Scientist: What are we starting from, and how does it sit?

The target is Ribosomal RNA-processing protein 42 from Hamiltosporidium: MKALSTEEIEFTRKCILENLRVNLRKMNDERETVFMESTIEQSDGHLHVVRGETEIEVSIRFIETEETLFTLERIENDTTESSIAPESSKTLDSSNIESNEFFLNLIQETLKEFLKNYKIGVKVEAVIFKDDGCVFDLFFLALQKIFSCINIPIIENLDRLDIFCDIETSLDLPKPKTYAVYENIFVLDPNKNEELSSDGIIHLLVDSSKNIHGMFLENSKLIDPLVLIEAINNSV

The starting design is a 72-residue minibinder: MSEKKLKGLELFLRVSAKLAKLGIEFRIILTPDGTLYVDAPAEVYISDEDGDITIAGSDDPEKFKLKYKVKD

A model of the two together, with the target as the first chain:
């Protein structure tokens, strides 16, 4: 649904400014996240993740070069006839990755930092099936889940491989917290309508020790610095 | 590690506030290693000596991207 009507956006915004979410969630409520494991193909980790109507799939594969490679695909899931017109025969359907290129750099730099001592690279392949807000949060949640359940291989020798195969499987990746801002009000885990009606989006990455590991601010207008501070305090 | 992280967070907030005051659209990232990335139609300069932040208009908004690594 991409022609979100002006009336729908205005209604969502008006309700939030009166401290009411149209979806009836409390201002600080996160939607439930469901992880579905599947064993497919030759991946070192694979998850299908759903949060509300946001649905993604993430696969990782370790590589010998110390690189972090990330590919993202958006699957068109609207009811538009996807098949018939010969002139629109599937060009590149998700080449709008350039519109998210800035956020993907944050993901890549986060992975590089956490893998730097293992002398190994990773290839991440991600697919977005449905985007009902906070889609990039799900990438962090998926990666965190995958890395908590797998062993990181040693590439250089057998003795080091045994050691790494037995070390803790948990890379403690930071947890995402995302807010949509409306004047002095913010809501946690916005859906797409809330994102589109907001004054801006604050993305935070918070570790288990309550440190901020990364921040990303999507600001189309004036976000009050005090609101940023309040969102940080609400996340730690 | 926490001293560098606090400096990075402070810088993130100060740059964000200055850019927001200009009323321009921008994107800003602070990475886990303390690197600040700014994508805005404005030039951002950060003084190595005292950390002062200067923002100037850009004649080429497509090309201005700041990458700044917080130092110890």

Colleague: The predictions give it no reliable placement on the target. All structures and binding effects here are computed rather than measured.

Scientist: The first candidate is I29L, in the binder's first strand, with no contacts to go on. What happens?

Colleague: It ranks far higher and becomes the best design so far. The binder settles, with L29 against target F102, N105, L106 and F216. Leucine branches farther from the backbone than isoleucine, which may suit this largely hydrophobic patch.

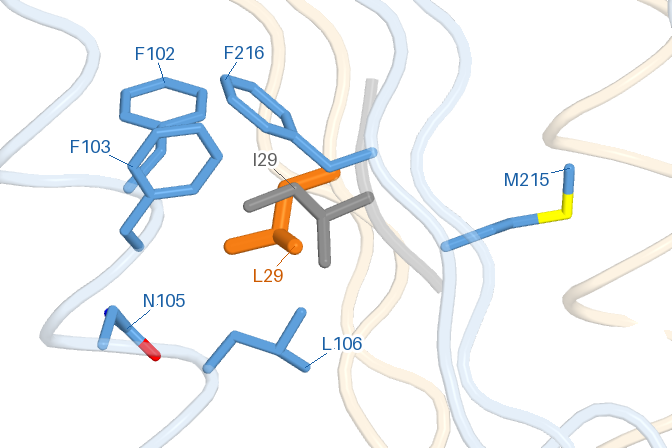
I29L beside target F102, N105, L106 and F216, with the old side chain gray, the new one orange and target residues blue. Throughout, dashed lines are the polar contacts of just the one model drawn; the text goes by what most predictions agree on, which may be fewer bonds.

Scientist: What about L19S? This leucine in the binder's first helix has no consistent target contact.

Colleague: It is predicted to be strongly deleterious, and the placement becomes uncertain. Contacts don't explain that; perhaps leucine supports the binder's own fold.

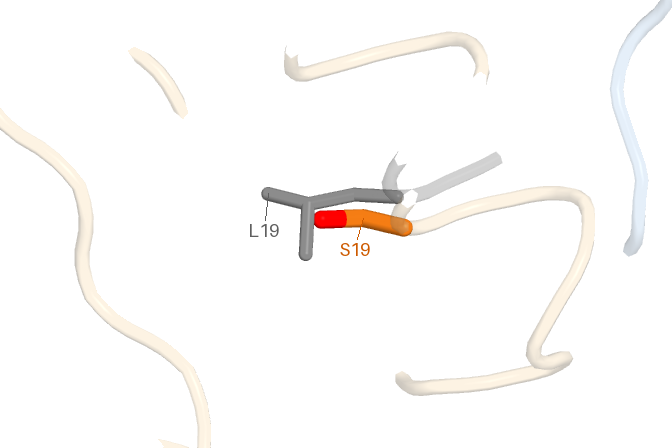
L19S, with no target residue close enough to draw.

Scientist: And S16H, in the same helix? The serine only grazes target L217 and L228.

Colleague: That ranks far lower. H16 reaches target L217, I223, P225 and L228 and hydrogen-bonds to the backbone of S220 and I223. But contacts shift elsewhere, and binder I24 loses its backbone bond to target N219. The bulkier ring may displace its neighbors.

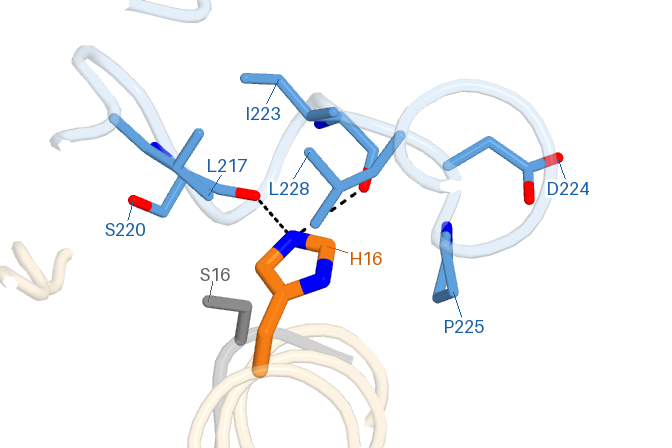
S16H near target L217, S220, I223, P225 and L228.

Scientist: Next is F26Y, in a binder loop. The phenylalanine rests against target L217 and N219, sharing a backbone hydrogen bond with N219.

Colleague: The change is computed to be highly unfavorable. Tyrosine keeps those contacts and adds a hydrogen bond to N219, yet binder A17 leaves target P225 and I24 again loses its bond. The site may tolerate polar groups poorly.

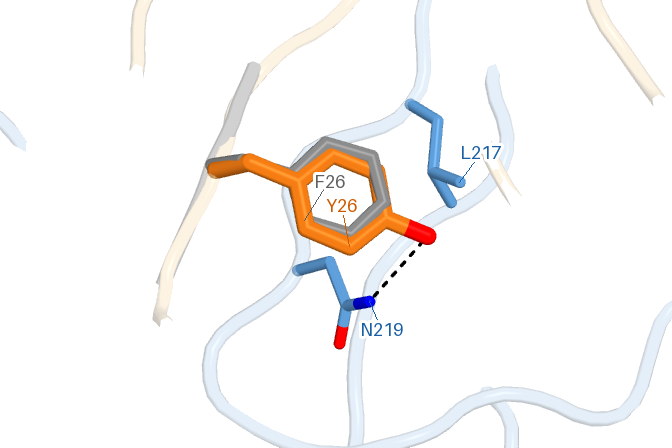
F26Y with target L217 and N219.

Scientist: Suppose we combine T31L and D59K? Binder T31, in the first strand, touches target E109; D59, in a loop, has no regular contact.

Colleague: The pair ranks higher and is carried forward. L31 spans target N105, L106 and E109, while K59 stays out of steady contact. Binder D33 also no longer sits near the like-charged target E109. Added hydrophobic coverage is a plausible reason, but neither mutation is tried alone.

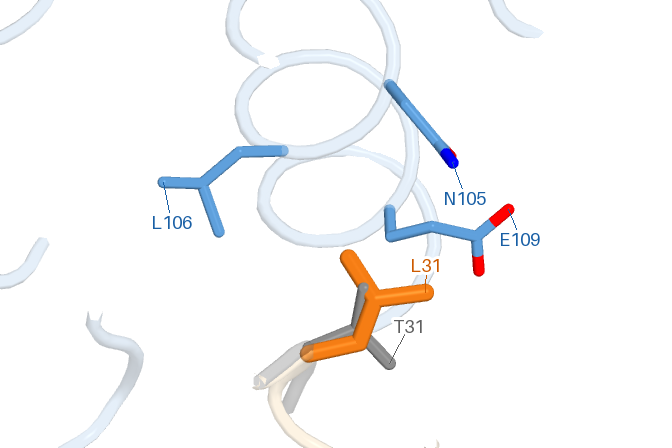
T31L with target N105, L106 and E109.

Scientist: How does F26E fare? Binder F26 currently lies against target L217 and bonds to the N219 backbone.

Colleague: Far lower in rank. Glutamate keeps the bond and touches N219 but loses L217, probably because a charged side chain makes a poor partner for leucine.

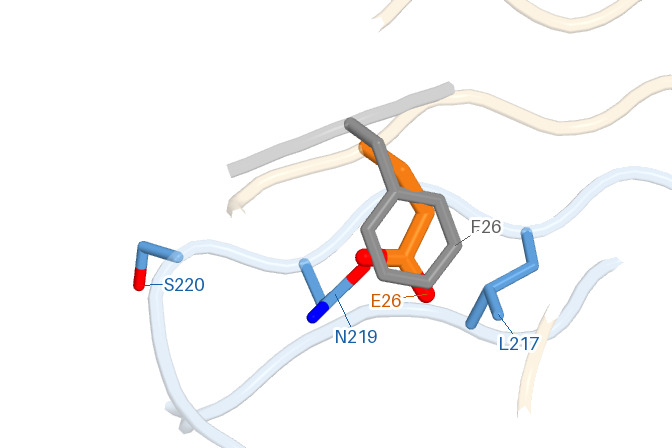
F26E near target L217, N219 and S220.

Scientist: Now L30Q. This binder strand residue makes a backbone hydrogen bond with target M215.

Colleague: The prediction is strongly deleterious, with no dependable binding position left. Glutamine could make the same backbone bond, so the leucine side chain may help hold the strand in shape.

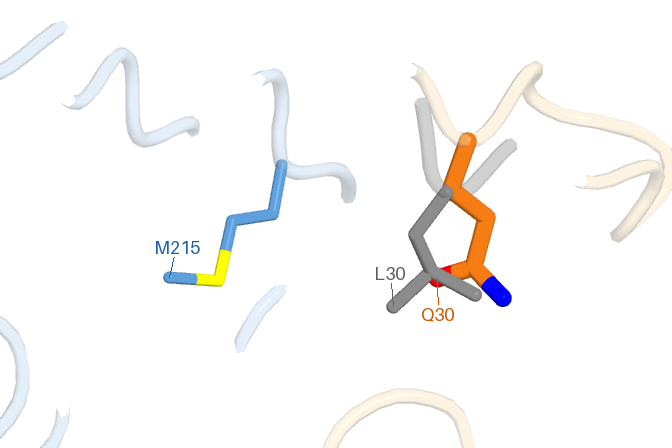
L30Q near target M215, with the variant laid onto the earlier design's pose.

Scientist: What of P32G, just past that strand? The proline contacts target E109 and H213.

Colleague: It ranks much lower. Glycine has the backbone NH that proline lacks, and it forms a backbone bond with H213. However, the E109 contact goes, and binder M1 releases target N211 and I212. Proline's rigid ring may position this end of the interface.

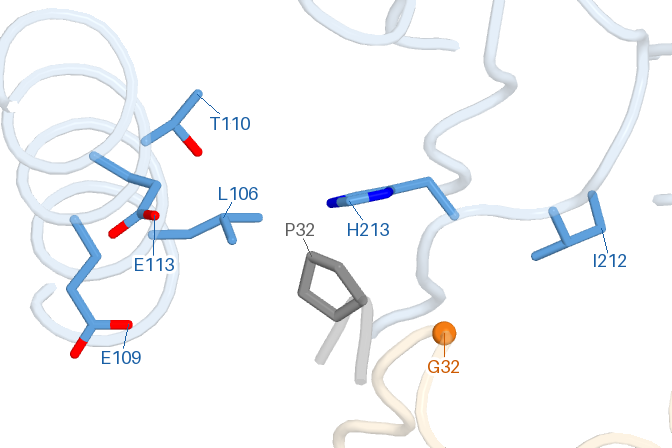
P32G near target E109, I212 and H213.

Scientist: And L29N, where the binder's leucine meets target F102, L106 and F216?

Colleague: Computed to be very unfavorable: the binder no longer docks convincingly. A polar amide probably suits this greasy patch badly, and the earlier isoleucine suggests that shape matters too.

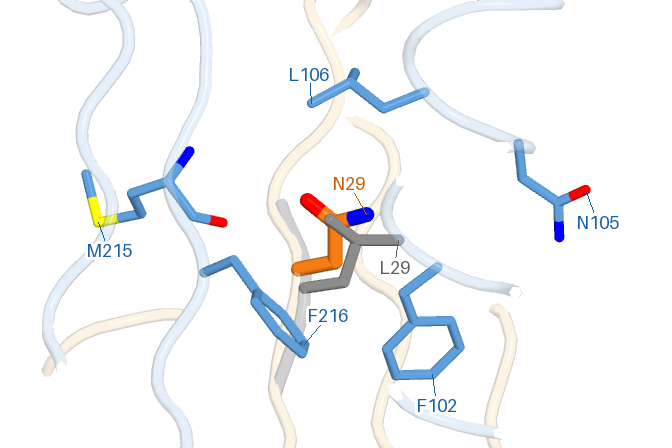
L29N near target F102, L106 and F216.

Scientist: What does F12L do? This ring in the binder's first helix leans on target M215 and L217.

Colleague: The candidate ranks lower. Leucine touches both residues, though binder R27 loses its packing with target S95 and F102. The smaller side chain may fill the space less well.

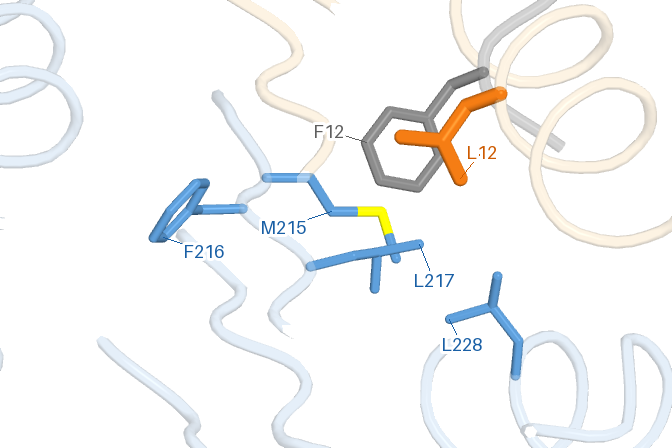
F12L beside target M215 and L217.

Scientist: Take M1S with F26K. Binder M1 touches target N211 and I212, while F26 has its L217 contact and N219 backbone bond.

Colleague: Together they are predicted to be strongly deleterious. S1 makes no lasting contact, K26 keeps only the bond, and binder I28 also slips off target L217. Lost hydrophobic contact is a likely cause, though the blame can't be divided.

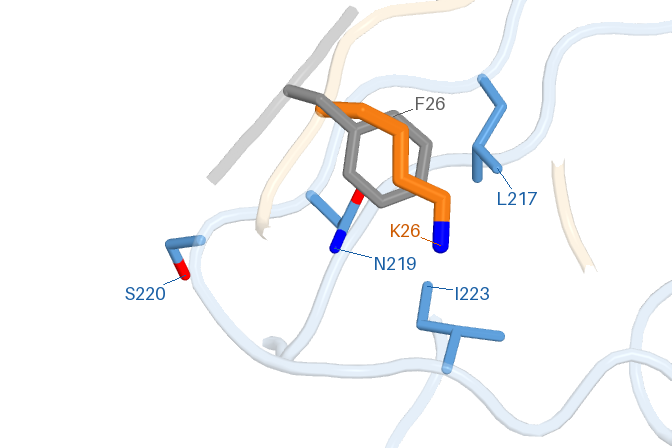
F26K near target L217, N219 and S220.

Scientist: How about P32M, replacing the binder proline next to target E109 and H213?

Colleague: The rank falls a long way. Methionine touches H213 and bonds to its backbone, but E109 is lost and binder M1 detaches again. Side-chain bulk apparently doesn't substitute for the ring.

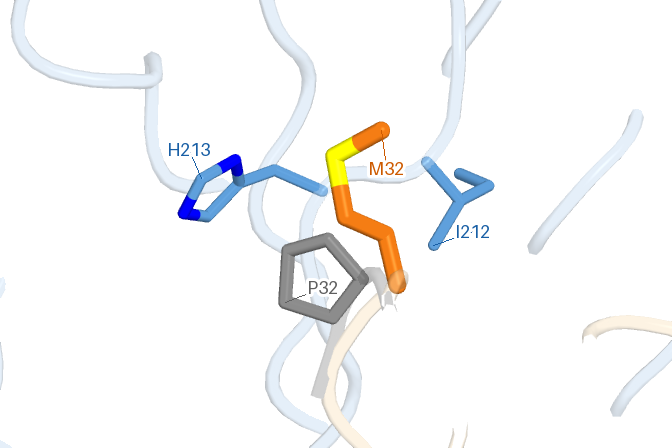
P32M with target I212 and H213, the old binder laid onto the new pose.

Scientist: And A20T with P32A? Binder A20, in the first helix, just brushes target L222, and P32 has its E109 and H213 contacts.

Colleague: This combination is computed to be highly unfavorable. T20 skims target K221 and I223, while A32 repeats methionine's pattern, including the loss of M1's contacts. That fits a need for proline, although threonine may contribute.

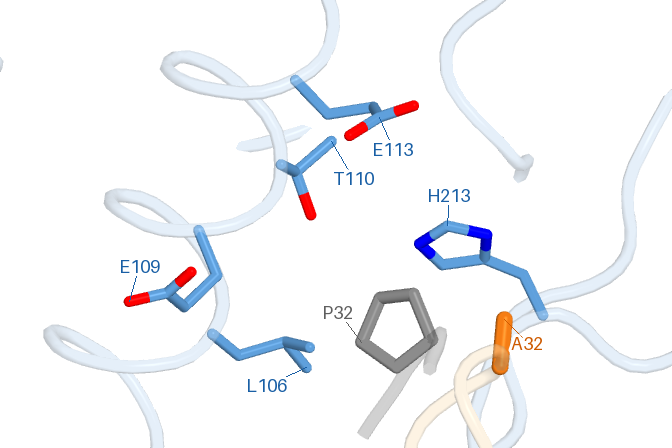
P32A near target E109 and H213.

Scientist: Next, R27D in the binder's first strand. Arginine touches target S95, F102, F216 and E218, forms a salt bridge with E98, and hydrogen-bonds to S99 and the S95 backbone.

Colleague: It is predicted to be beneficial, giving a new best design so far. Aspartate keeps F102 and bonds to the target's N219 backbone, while binder F26 gives up its own bond there. Binder L13 gains target I229, and binder E25 gains target K221. The short side chain may let the binder seat better, despite everything arginine touched.

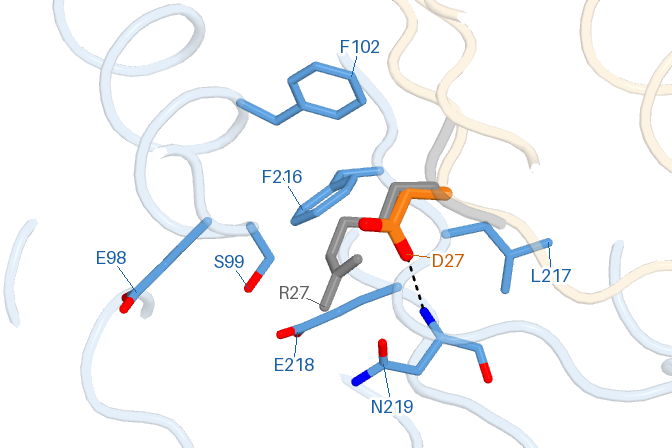
R27D among target E98, S99, F102, F216, E218 and N219.

Scientist: What about L19S with D39L? Binder L19 still has no steady contact, and D39, in the second strand, touches target F102.

Colleague: They rank far lower, and the placement is no longer trustworthy. L19S did that alone in an earlier design, so we learn little about D39L.

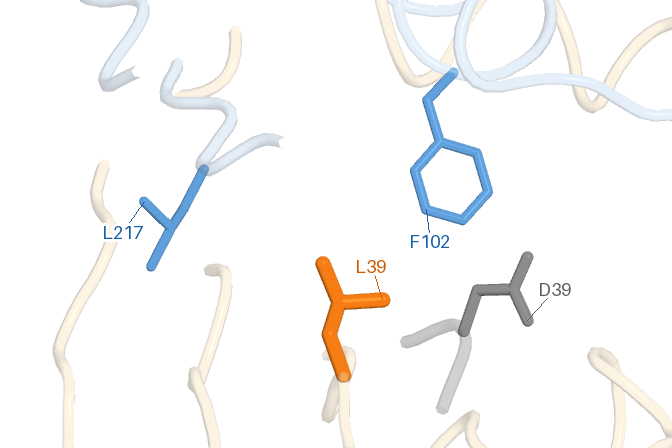
D39L near target F102 and L217, with the variant laid onto the earlier design's pose.

Scientist: And S16H with L19S? Binder S16 lightly touches target L217 and L228, while L19 has no consistent partner.

Colleague: The pair is predicted to be strongly deleterious, leaving the binder unsettled. Each mutation ranked far lower separately, and neither appears to compensate for the other.

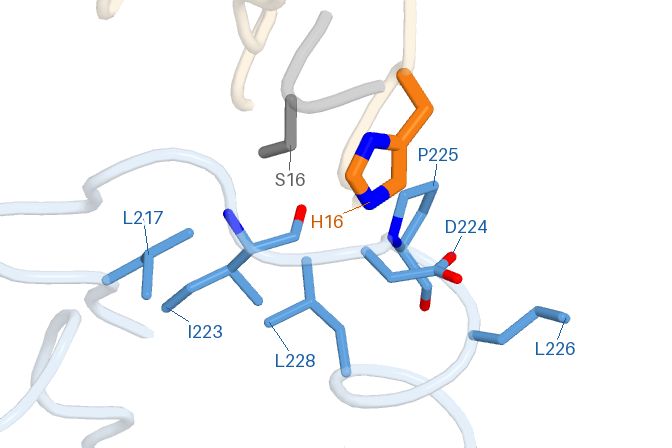
S16H near target L217, I223, P225 and L228, with the variant laid onto the earlier design's pose.

Scientist: What happens with A20P? The binder's alanine now sits against target L222.

Colleague: It ranks much lower, with no credible docking. Proline cannot donate a backbone hydrogen bond and probably distorts the helix.

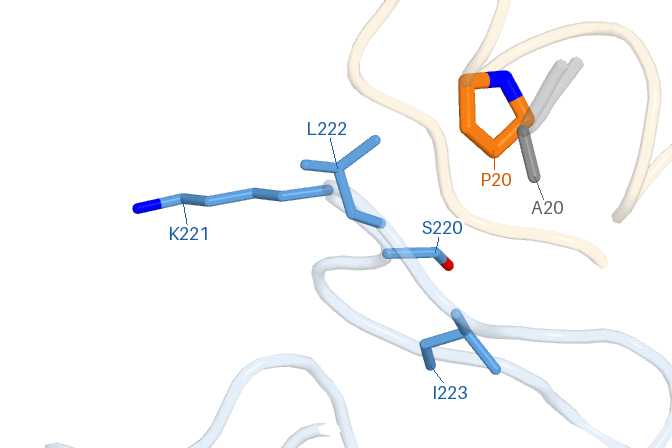
A20P near target S220, K221, L222 and I223.

Scientist: Which design is best overall?

Colleague: The one carrying I29L, T31L, D59K and R27D. It ranks far higher than the start, and its predicted interface is confident.

Its sequence is: MSEKKLKGLELFLRVSAKLAKLGIEFDILLLPDGTLYVDAPAEVYISDEDGDITIAGSKDPEKFKLKYKVKD

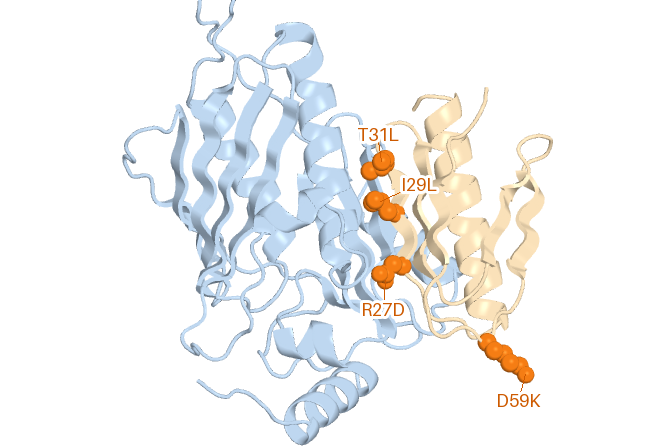
The final complex, target pale blue and binder pale orange, with side chains that differ from the start as orange spheres.

Scientist: So what does this target want from a binder?

Colleague: The predictions favor a strand paired with the target's own, through backbone bonds from binder I28 and L30 to target L217 and M215. Beside it, they favor leucine at binder position 29, against target F102, L106 and F216. Leucine at 31 fits too, though it arrived with D59K. They prefer phenylalanine at binder positions 12 and 26, both against target L217, along with aspartate over arginine at 27 and proline at 32.

In the binder's helix, L13, A17 and A20 meet target L228, I229, P225 and L222. The predictions favor keeping positions 16 and 20 small and retaining L19, even without a target contact. They disfavor polar replacements at 19, 26, 29 and 30, proline at 20, and gaining a hydrogen bond at the cost of surrounding packing.